Designing a minibinder against an IS200/IS605 family transposase

The target is an IS200/IS605 family transposase from Parasutterella, or possibly one domain of it.

Target sequence: MQLSTGSHCVINLKAHLIFVVAYRRKVISSTILERLKEIFADLCLRDQVRPLECSQEEDHVHLLISYPPTICFSNLVRKLKTISSLKICQEFFNQIRRMLWGKRFWTKSYCVI

Starting 92-residue minibinder: QKAEEILLQLINLLQIFYMMMNIIYEYYEDAEEDEEDEEYEEDYEEDEEEYEEEEEEDEEADEDIEEEIKEVLDDWAKQFLKPIQKLIAALQ

Backbone model:
Amino acid sequence: MQLSTGSHCVINLKAHLIFVVAYRRKVISSTILERLKEIFADLCLRDQVRPLECSQEEDHVHLLISYPPTICFSNLVRKLKTISSLKICQEFFNQIRRMLWGKRFWTKSYCVI
Amino acid sequence: QKAEEILLQLINLLQIFYMMMNIIYEYYEDAEEDEEDEEYEEDYEEDEEEYEEEEEEDEEADEDIEEEIKEVLDDWAKQFLKPIQKLIAALQ
């Protein structure tokens, strides 16, 4: 656990982001998951967000982050979803094309806990 | 035959492009449609204290996303050009 400190303030900001894959209720491949971890880590670090853990449970991808108090979650989530979708689409098109319910890789919703 | 293989490759690249356009369209549409999904408390009260620093960072975040989009599209365009050049040569 990493603590950020100011003059008289200790800040430990963590969030659990949950993204839902629009697959036909199947788990994404480990190859795709590993690539998603790389993409999320790169994008998070550019915004001074530290990715702590990324894992999959059924059709949910869970990303635990440590973040600065200035972060805008909606912008971060849009970036994470949009860029990961584009990169996965380009790199794994044949695998995901047959597994998607529609034309989306991620559903519209996300959850922050 | 070689021309047929090139055409199938081009078709595959066009299908990738179509999916990428849908993703990009959703990126811009999500900025407009947030108010349509009303399951959450959407009535954020704004605290209207004045703040005047770091407004520039929001613009940089949007530019950063669009720059990544451009890089993906540029890579696709490079991949698309190669089979077109091969097809032209094969038709000669």

The site is a mostly helical surface, where the target's Ile83, Leu86, Cys89 and Phe93 lie among basic residues such as Arg46, Lys79 and Arg104. The binder meets it with helices 1 and 3. All structures and binding effects here are computed predictions, not experimental findings. Substitutions are always in the binder, and each design is compared with the parent sequence, the best up to that point.

1. Problem: What does Glu33→Ser + Ile65→Val do?

Solution: It gives a better predicted binder, which becomes the parent sequence. In helix 3, Val65 keeps isoleucine's contact with target Lys79 and adds Ile83, while loop residue 33 loses a marginal contact with target Lys108. Binder Glu68 gains a salt bridge to target Lys87. The shorter valine may fit more snugly, but neither substitution is tested alone.

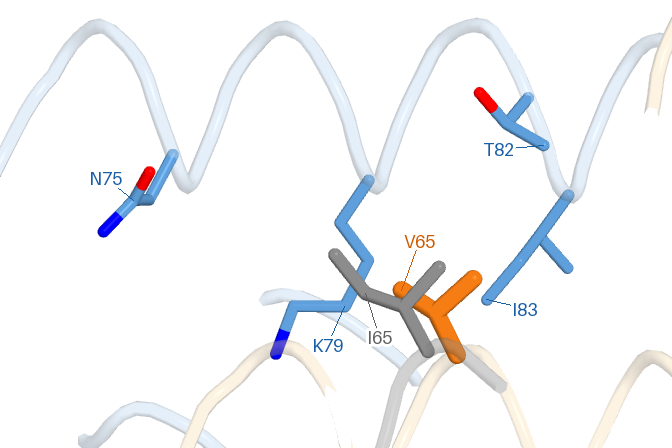
Ile65→Val near target Lys79, Thr82 and Ile83, with the old side chain gray, the new one orange and target residues blue. Each close-up shows one of several predicted models, with close polar atoms joined by dashes; the text follows the consensus of the predictions, so the two can differ.

2. Problem: How does Ala61→Glu fare?

Solution: Predicted binding is about the same, so the parent sequence stays. This loop glutamate forms a salt bridge with target Lys79, which alanine only grazes, but also approaches target Asp47. Attraction and repulsion may cancel.

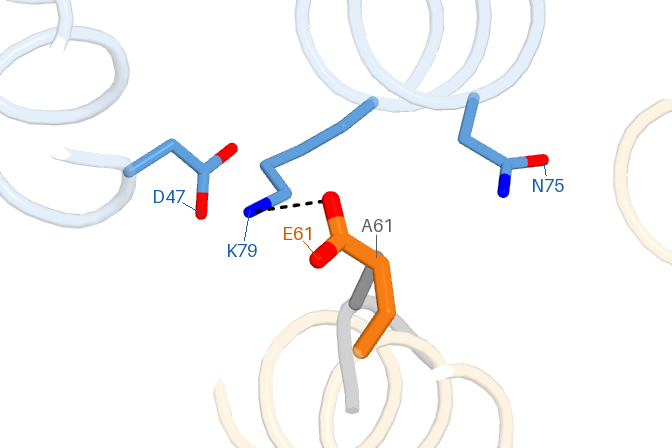
Ala61→Glu with target Asp47, Asn75 and Lys79.

3. Problem: What follows from Met19→Phe in helix 1?

Solution: The design is an equally good predicted binder and is not kept. Like methionine, the ring lies against target Cys89, Phe93 and Lys103, though it loses Leu100. Either hydrophobic side chain seems acceptable.

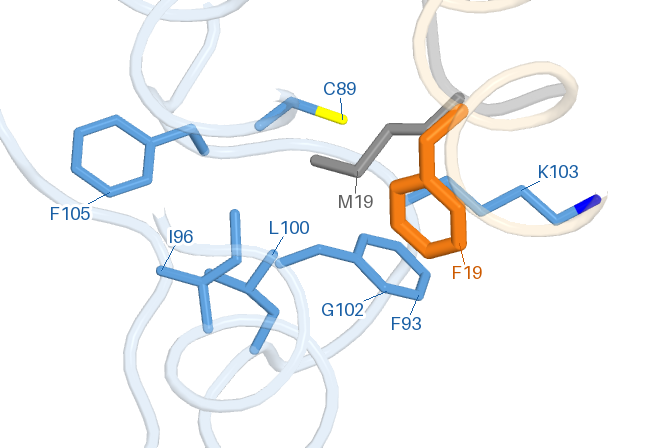
Met19→Phe among target Cys89, Phe93, Leu100 and Lys103.

4. Problem: What is the effect of Val65→Glu + Val72→Gln?

Solution: The result is a far poorer predicted binder and is discarded. In the parent sequence, Val65 touches target Lys79 and Ile83, and Val72 touches target Leu86 and Gln90. The variant cannot be placed reliably, so its contacts are unknown. Making both valines polar probably spoils helix 3's hydrophobic face.

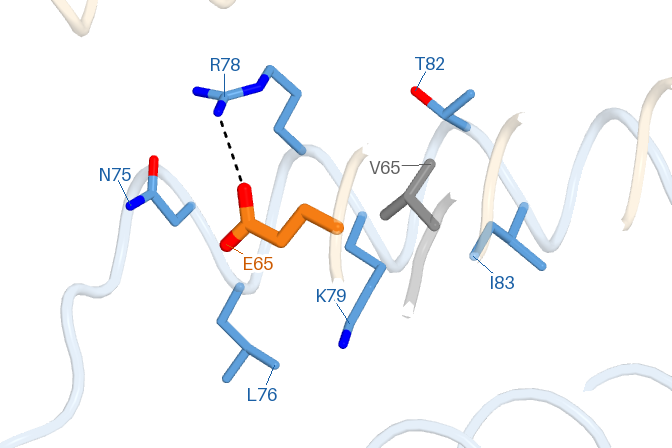
Val65→Glu with target Lys79, Thr82 and Ile83.

5. Problem: How does Ile16→Phe + Asn22→Asp compare?

Solution: It is neither a better nor a poorer predicted binder, and is set aside. Phe16 extends isoleucine's contact with target Phe93 to Cys89 and Gln90, while residue 22 remains at the fringe. Binder Val72 loses target Leu86, so gains may be offset by losses.

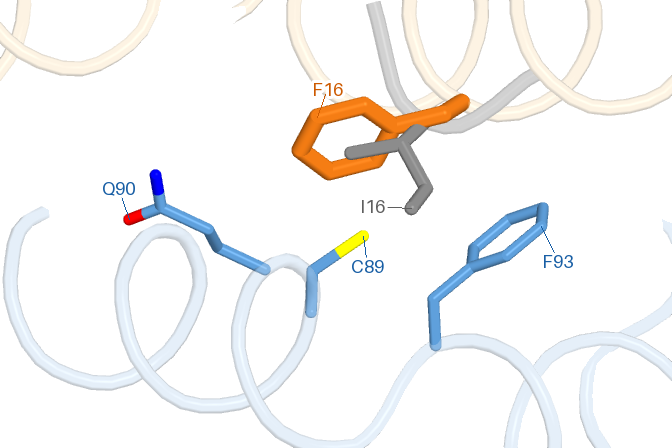
Ile16→Phe beside target Cys89, Gln90 and Phe93.

6. Problem: What happens with Met20→Gln?

Solution: Predicted binding hardly changes, and the parent sequence stands. Glutamine retains methionine's contact with target Leu86 and also reaches Cys89. Its similar length may let it cover the same surface despite its polar tip.

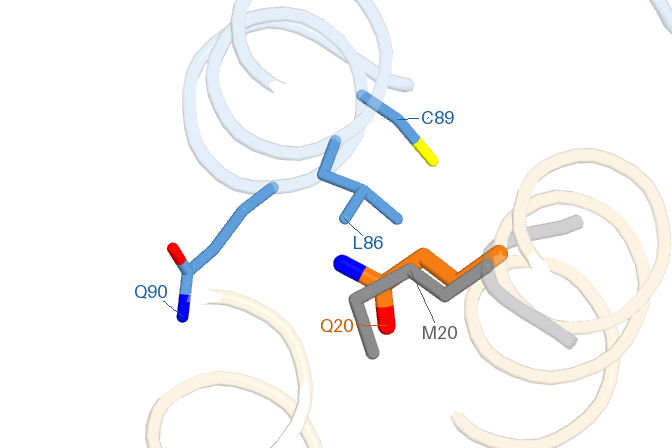
Met20→Gln near target Leu86, Cys89 and Gln90.

7. Problem: What comes of Gln15→Asn + Ile24→Ala?

Solution: A poorer predicted binder results, and it is dropped. Gln15 rests on target Phe93 and hydrogen-bonds to Arg97, and Ile24 touches target Leu86. Neither shorter replacement holds a contact. The binder shifts, and its Met19 loses target Phe93. Reach probably matters at one or both positions.

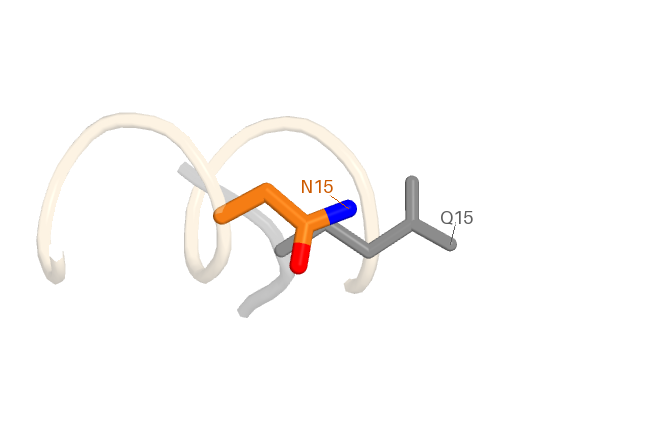
Gln15→Asn, with the old binder overlaid on the new pose and no target residue close enough to draw.

8. Problem: What does Asp37→Ser do?

Solution: It leaves a comparable predicted binder, which is not adopted. Neither side chain at this loop position has a lasting target contact, which probably explains the indifference.

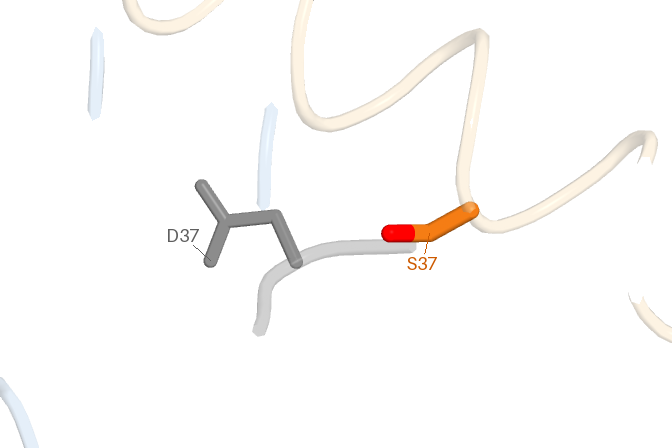
Asp37→Ser, with the old binder overlaid on the new pose and no target residue near enough to show.

9. Problem: How does Ile16→Tyr + Glu41→Lys + Glu68→Asp fare?

Solution: This design is a poorer predicted binder and is not kept. Tyr16 adds target Cys89 and Gln90 to its Phe93 contact, and loop residue 41 stays off the interface. Asp68 keeps target Arg46 and Ile83 but loses the Lys87 salt bridge, and binder Asp64 loses its bridge to target Lys79. Those losses may contribute, though no single substitution can be blamed.

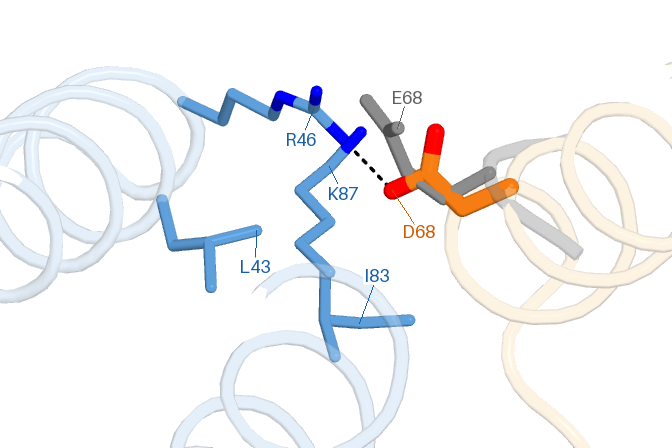
Glu68→Asp with target Arg46, Ile83 and Lys87.

10. Problem: What follows from Ile23→Lys + Val72→Leu?

Solution: The pair makes a poorer predicted binder, so the parent sequence remains. Lys23 keeps target Ser85 and Leu86 and hydrogen-bonds to the Lys103 backbone, but loses Thr82. Leu72 keeps target Leu86 and trades Gln90 for Lys87. The pose moves, and binder Gln15 loses its hydrogen bond to target Arg97. Positive charge near a basic surface, extra bulk, or both may be responsible.

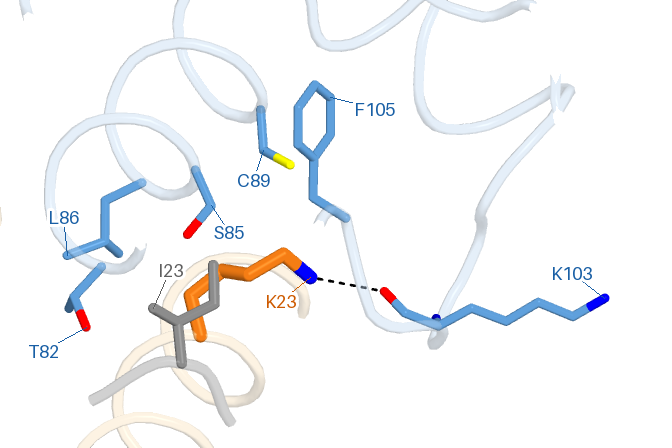
Ile23→Lys among target Thr82, Ser85, Leu86 and Lys103.

11. Problem: What is the effect of Ile16→Gln?

Solution: The design is a better predicted binder and is carried forward. Glutamine preserves the contact with target Phe93 and adds a hydrogen bond to the Cys89 backbone, while binder Met20 also gains target Cys89. That bond is a plausible cause, since isoleucine, phenylalanine and tyrosine all touch Phe93 without forming it.

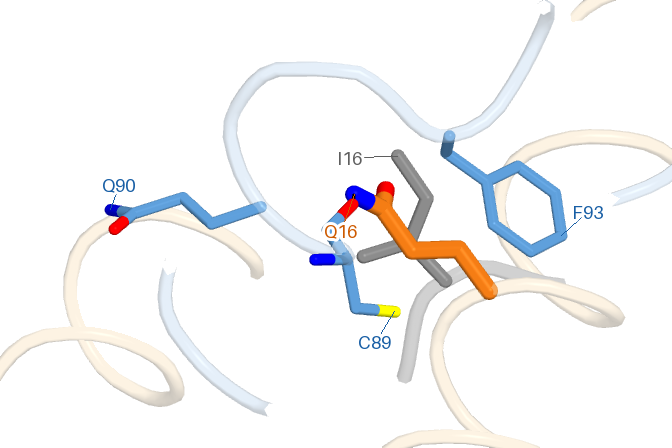
Ile16→Gln beside target Cys89, Gln90 and Phe93.

12. Problem: How does Asn12→Ile + Gln15→Glu + Glu68→Val compare?

Solution: Together they yield a better predicted binder, the new parent sequence. Ile12 gives up hydrogen bonds to target Asn94 and Arg97 and lies against Phe93 and Arg97. Glu15 keeps target Phe93 and turns a hydrogen bond with Arg97 into a salt bridge. Val68 retains target Ile83, Leu86 and Lys87, while binder Glu71 takes over the Lys87 salt bridge. More hydrophobic cover with well-placed charges may explain the gain, but the credit cannot be divided.

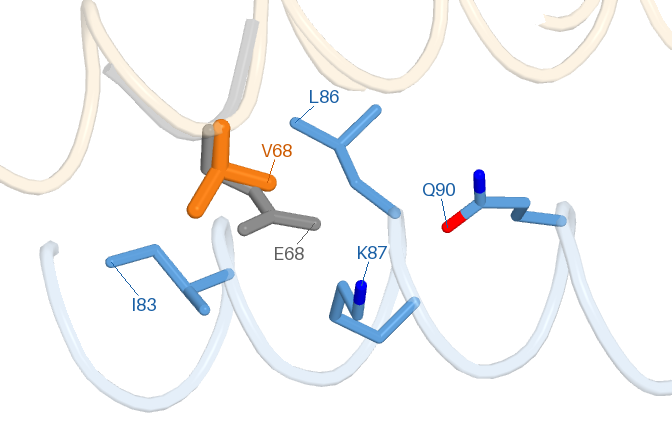
Glu68→Val against target Ile83, Leu86 and Lys87.

13. Problem: What happens with Asp34→Ala + Ala61→Glu?

Solution: Predicted binding stays level, and neither substitution is kept. Both loop positions lack stable target contacts before and after.

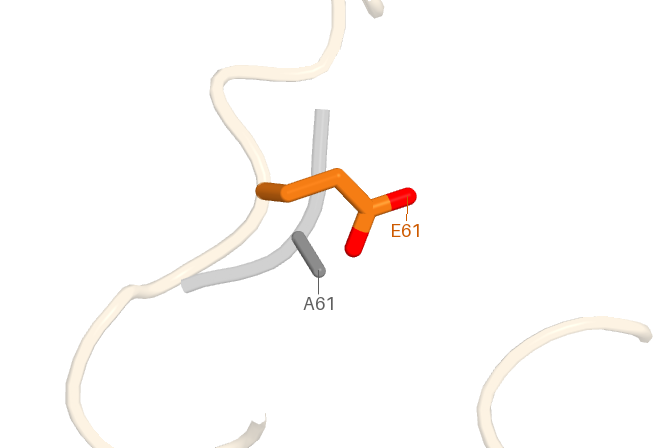
Ala61→Glu, with no target residue within drawing distance.

14. Problem: What does Ala61→Glu do alone in this parent sequence?

Solution: It gives a similar predicted binder and is not retained. Glutamate now pairs with target Arg78, where alanine has no regular partner. Its inconsistent pairing across designs suggests a mobile loop that contributes little.

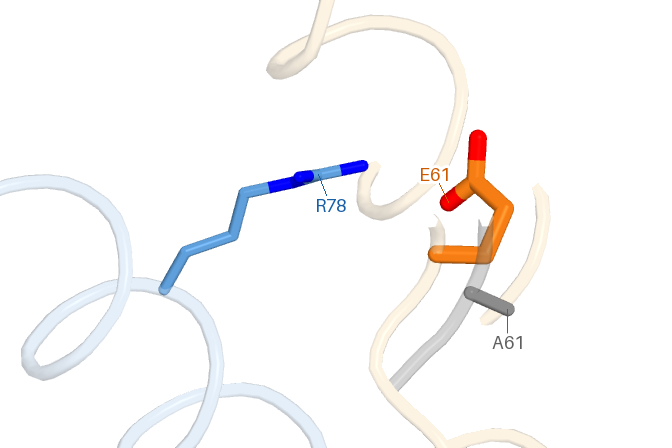
Ala61→Glu near target Arg78.

15. Problem: How does Asp30→Glu + Asp75→Asn fare?

Solution: The parent sequence stays, as this is an equivalent predicted binder. The longer Glu30 turns a glancing contact with target Arg78 into a firmer one, while binder residue 75 loses its hydrogen bond to target Gln90. The effects may be small or may cancel.

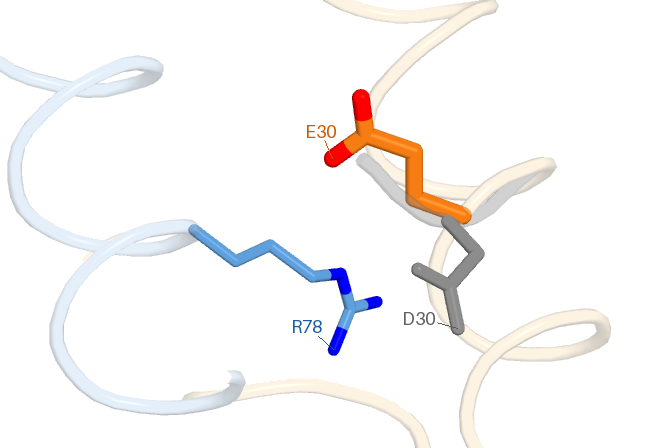
Asp30→Glu beside target Arg78.

16. Problem: What comes of Met19→Phe + Asp30→Glu?

Solution: Predicted binding is essentially unchanged, and the pair is left out. Phe19 retains most of methionine's partners but loses target Ile96 and Phe105, while Glu30 again leans on target Arg78. The rigid ring seems to offer no advantage over flexible methionine.

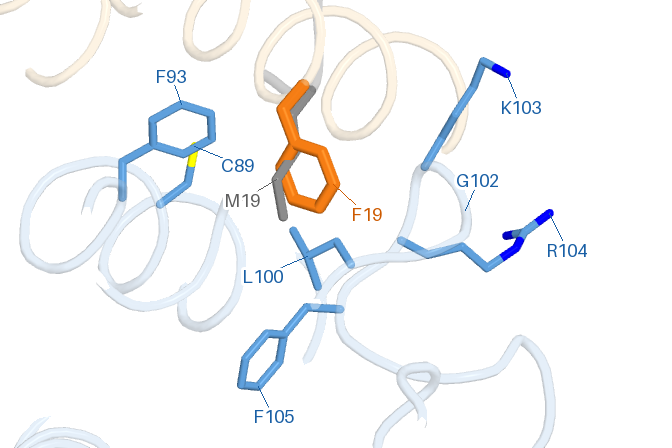
Met19→Phe among target Cys89, Phe93, Leu100, Lys103 and Arg104.

17. Problem: What follows from Glu67→Asp?

Solution: The design is about as good a predicted binder and is not taken up. This helix 3 position keeps its charge, and neither side chain steadily engages the target.

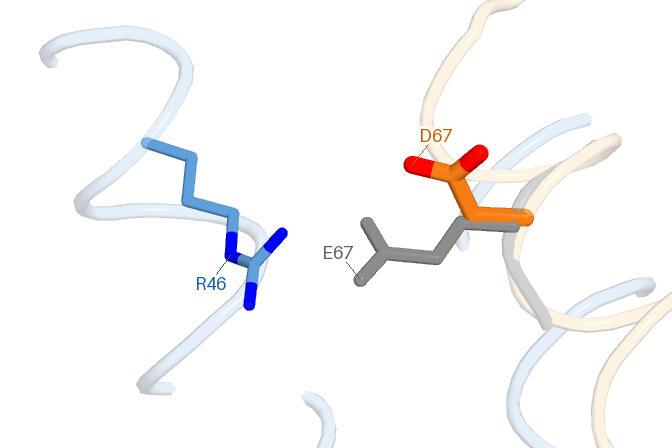
Glu67→Asp with target Arg46.

18. Problem: What is the effect of Ser33→Glu + Glu36→Ala + Asp58→Leu?

Solution: There is no clear change in predicted binding, so the parent sequence holds. These loop positions have no lasting target contacts before or after, although binder Asp34 gains a salt bridge to target Arg78. Restoring Glu33 without evident cost hints that Val65 matters more in design 1.

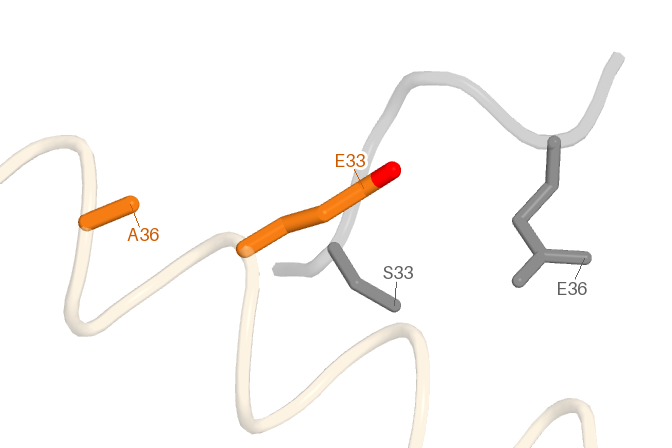
Glu36→Ala and Ser33→Glu, with the old binder overlaid on the new pose and no target residue close enough to draw.

The best overall is design 12, a far better predicted binder than the start, with a confidently modelled interface. It carries Asn12→Ile + Gln15→Glu + Ile16→Gln + Glu33→Ser + Ile65→Val + Glu68→Val.

Final sequence: QKAEEILLQLIILLEQFYMMMNIIYEYYEDAESDEEDEEYEEDYEEDEEEYEEEEEEDEEADEDVEEVIKEVLDDWAKQFLKPIQKLIAALQ

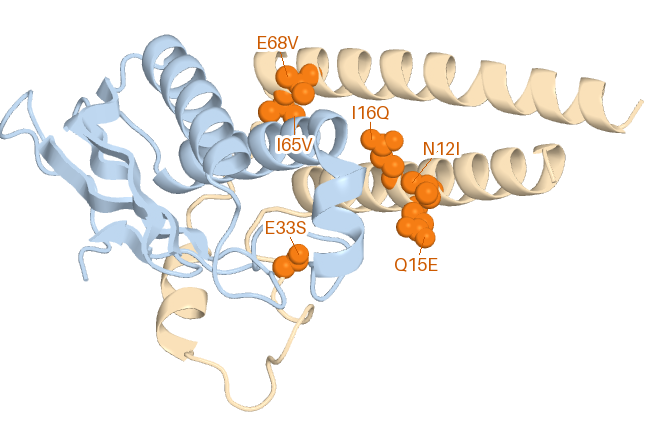
The final complex, with the target pale blue, the binder pale orange and side chains that differ from the start as orange spheres.

The predictions favor a largely hydrophobic center bordered by acidic residues. On binder helix 1, Ile12 and Met19 cover target Phe93, Met20 and Ile23 cover target Leu86, and Gln16 supplies a hydrogen bond to the target's Cys89 backbone. Position 19 also accepts phenylalanine, and position 20 glutamine. On helix 3, compact valines at 65, 68 and 72 suit the strip around target Ile83 and Leu86. At the rim, binder Glu15, Glu26, Asp64 and Glu71 pair with target Arg97, Arg104, Lys79 and Lys87, respectively.

The predictions disfavor polar residues at binder positions 65 and 72 together, shortening both 15 and 24, Lys23 with Leu72, and Tyr16 with Lys41 and Asp68. Extra aromatic bulk or added loop salt bridges bring no clear predicted gain.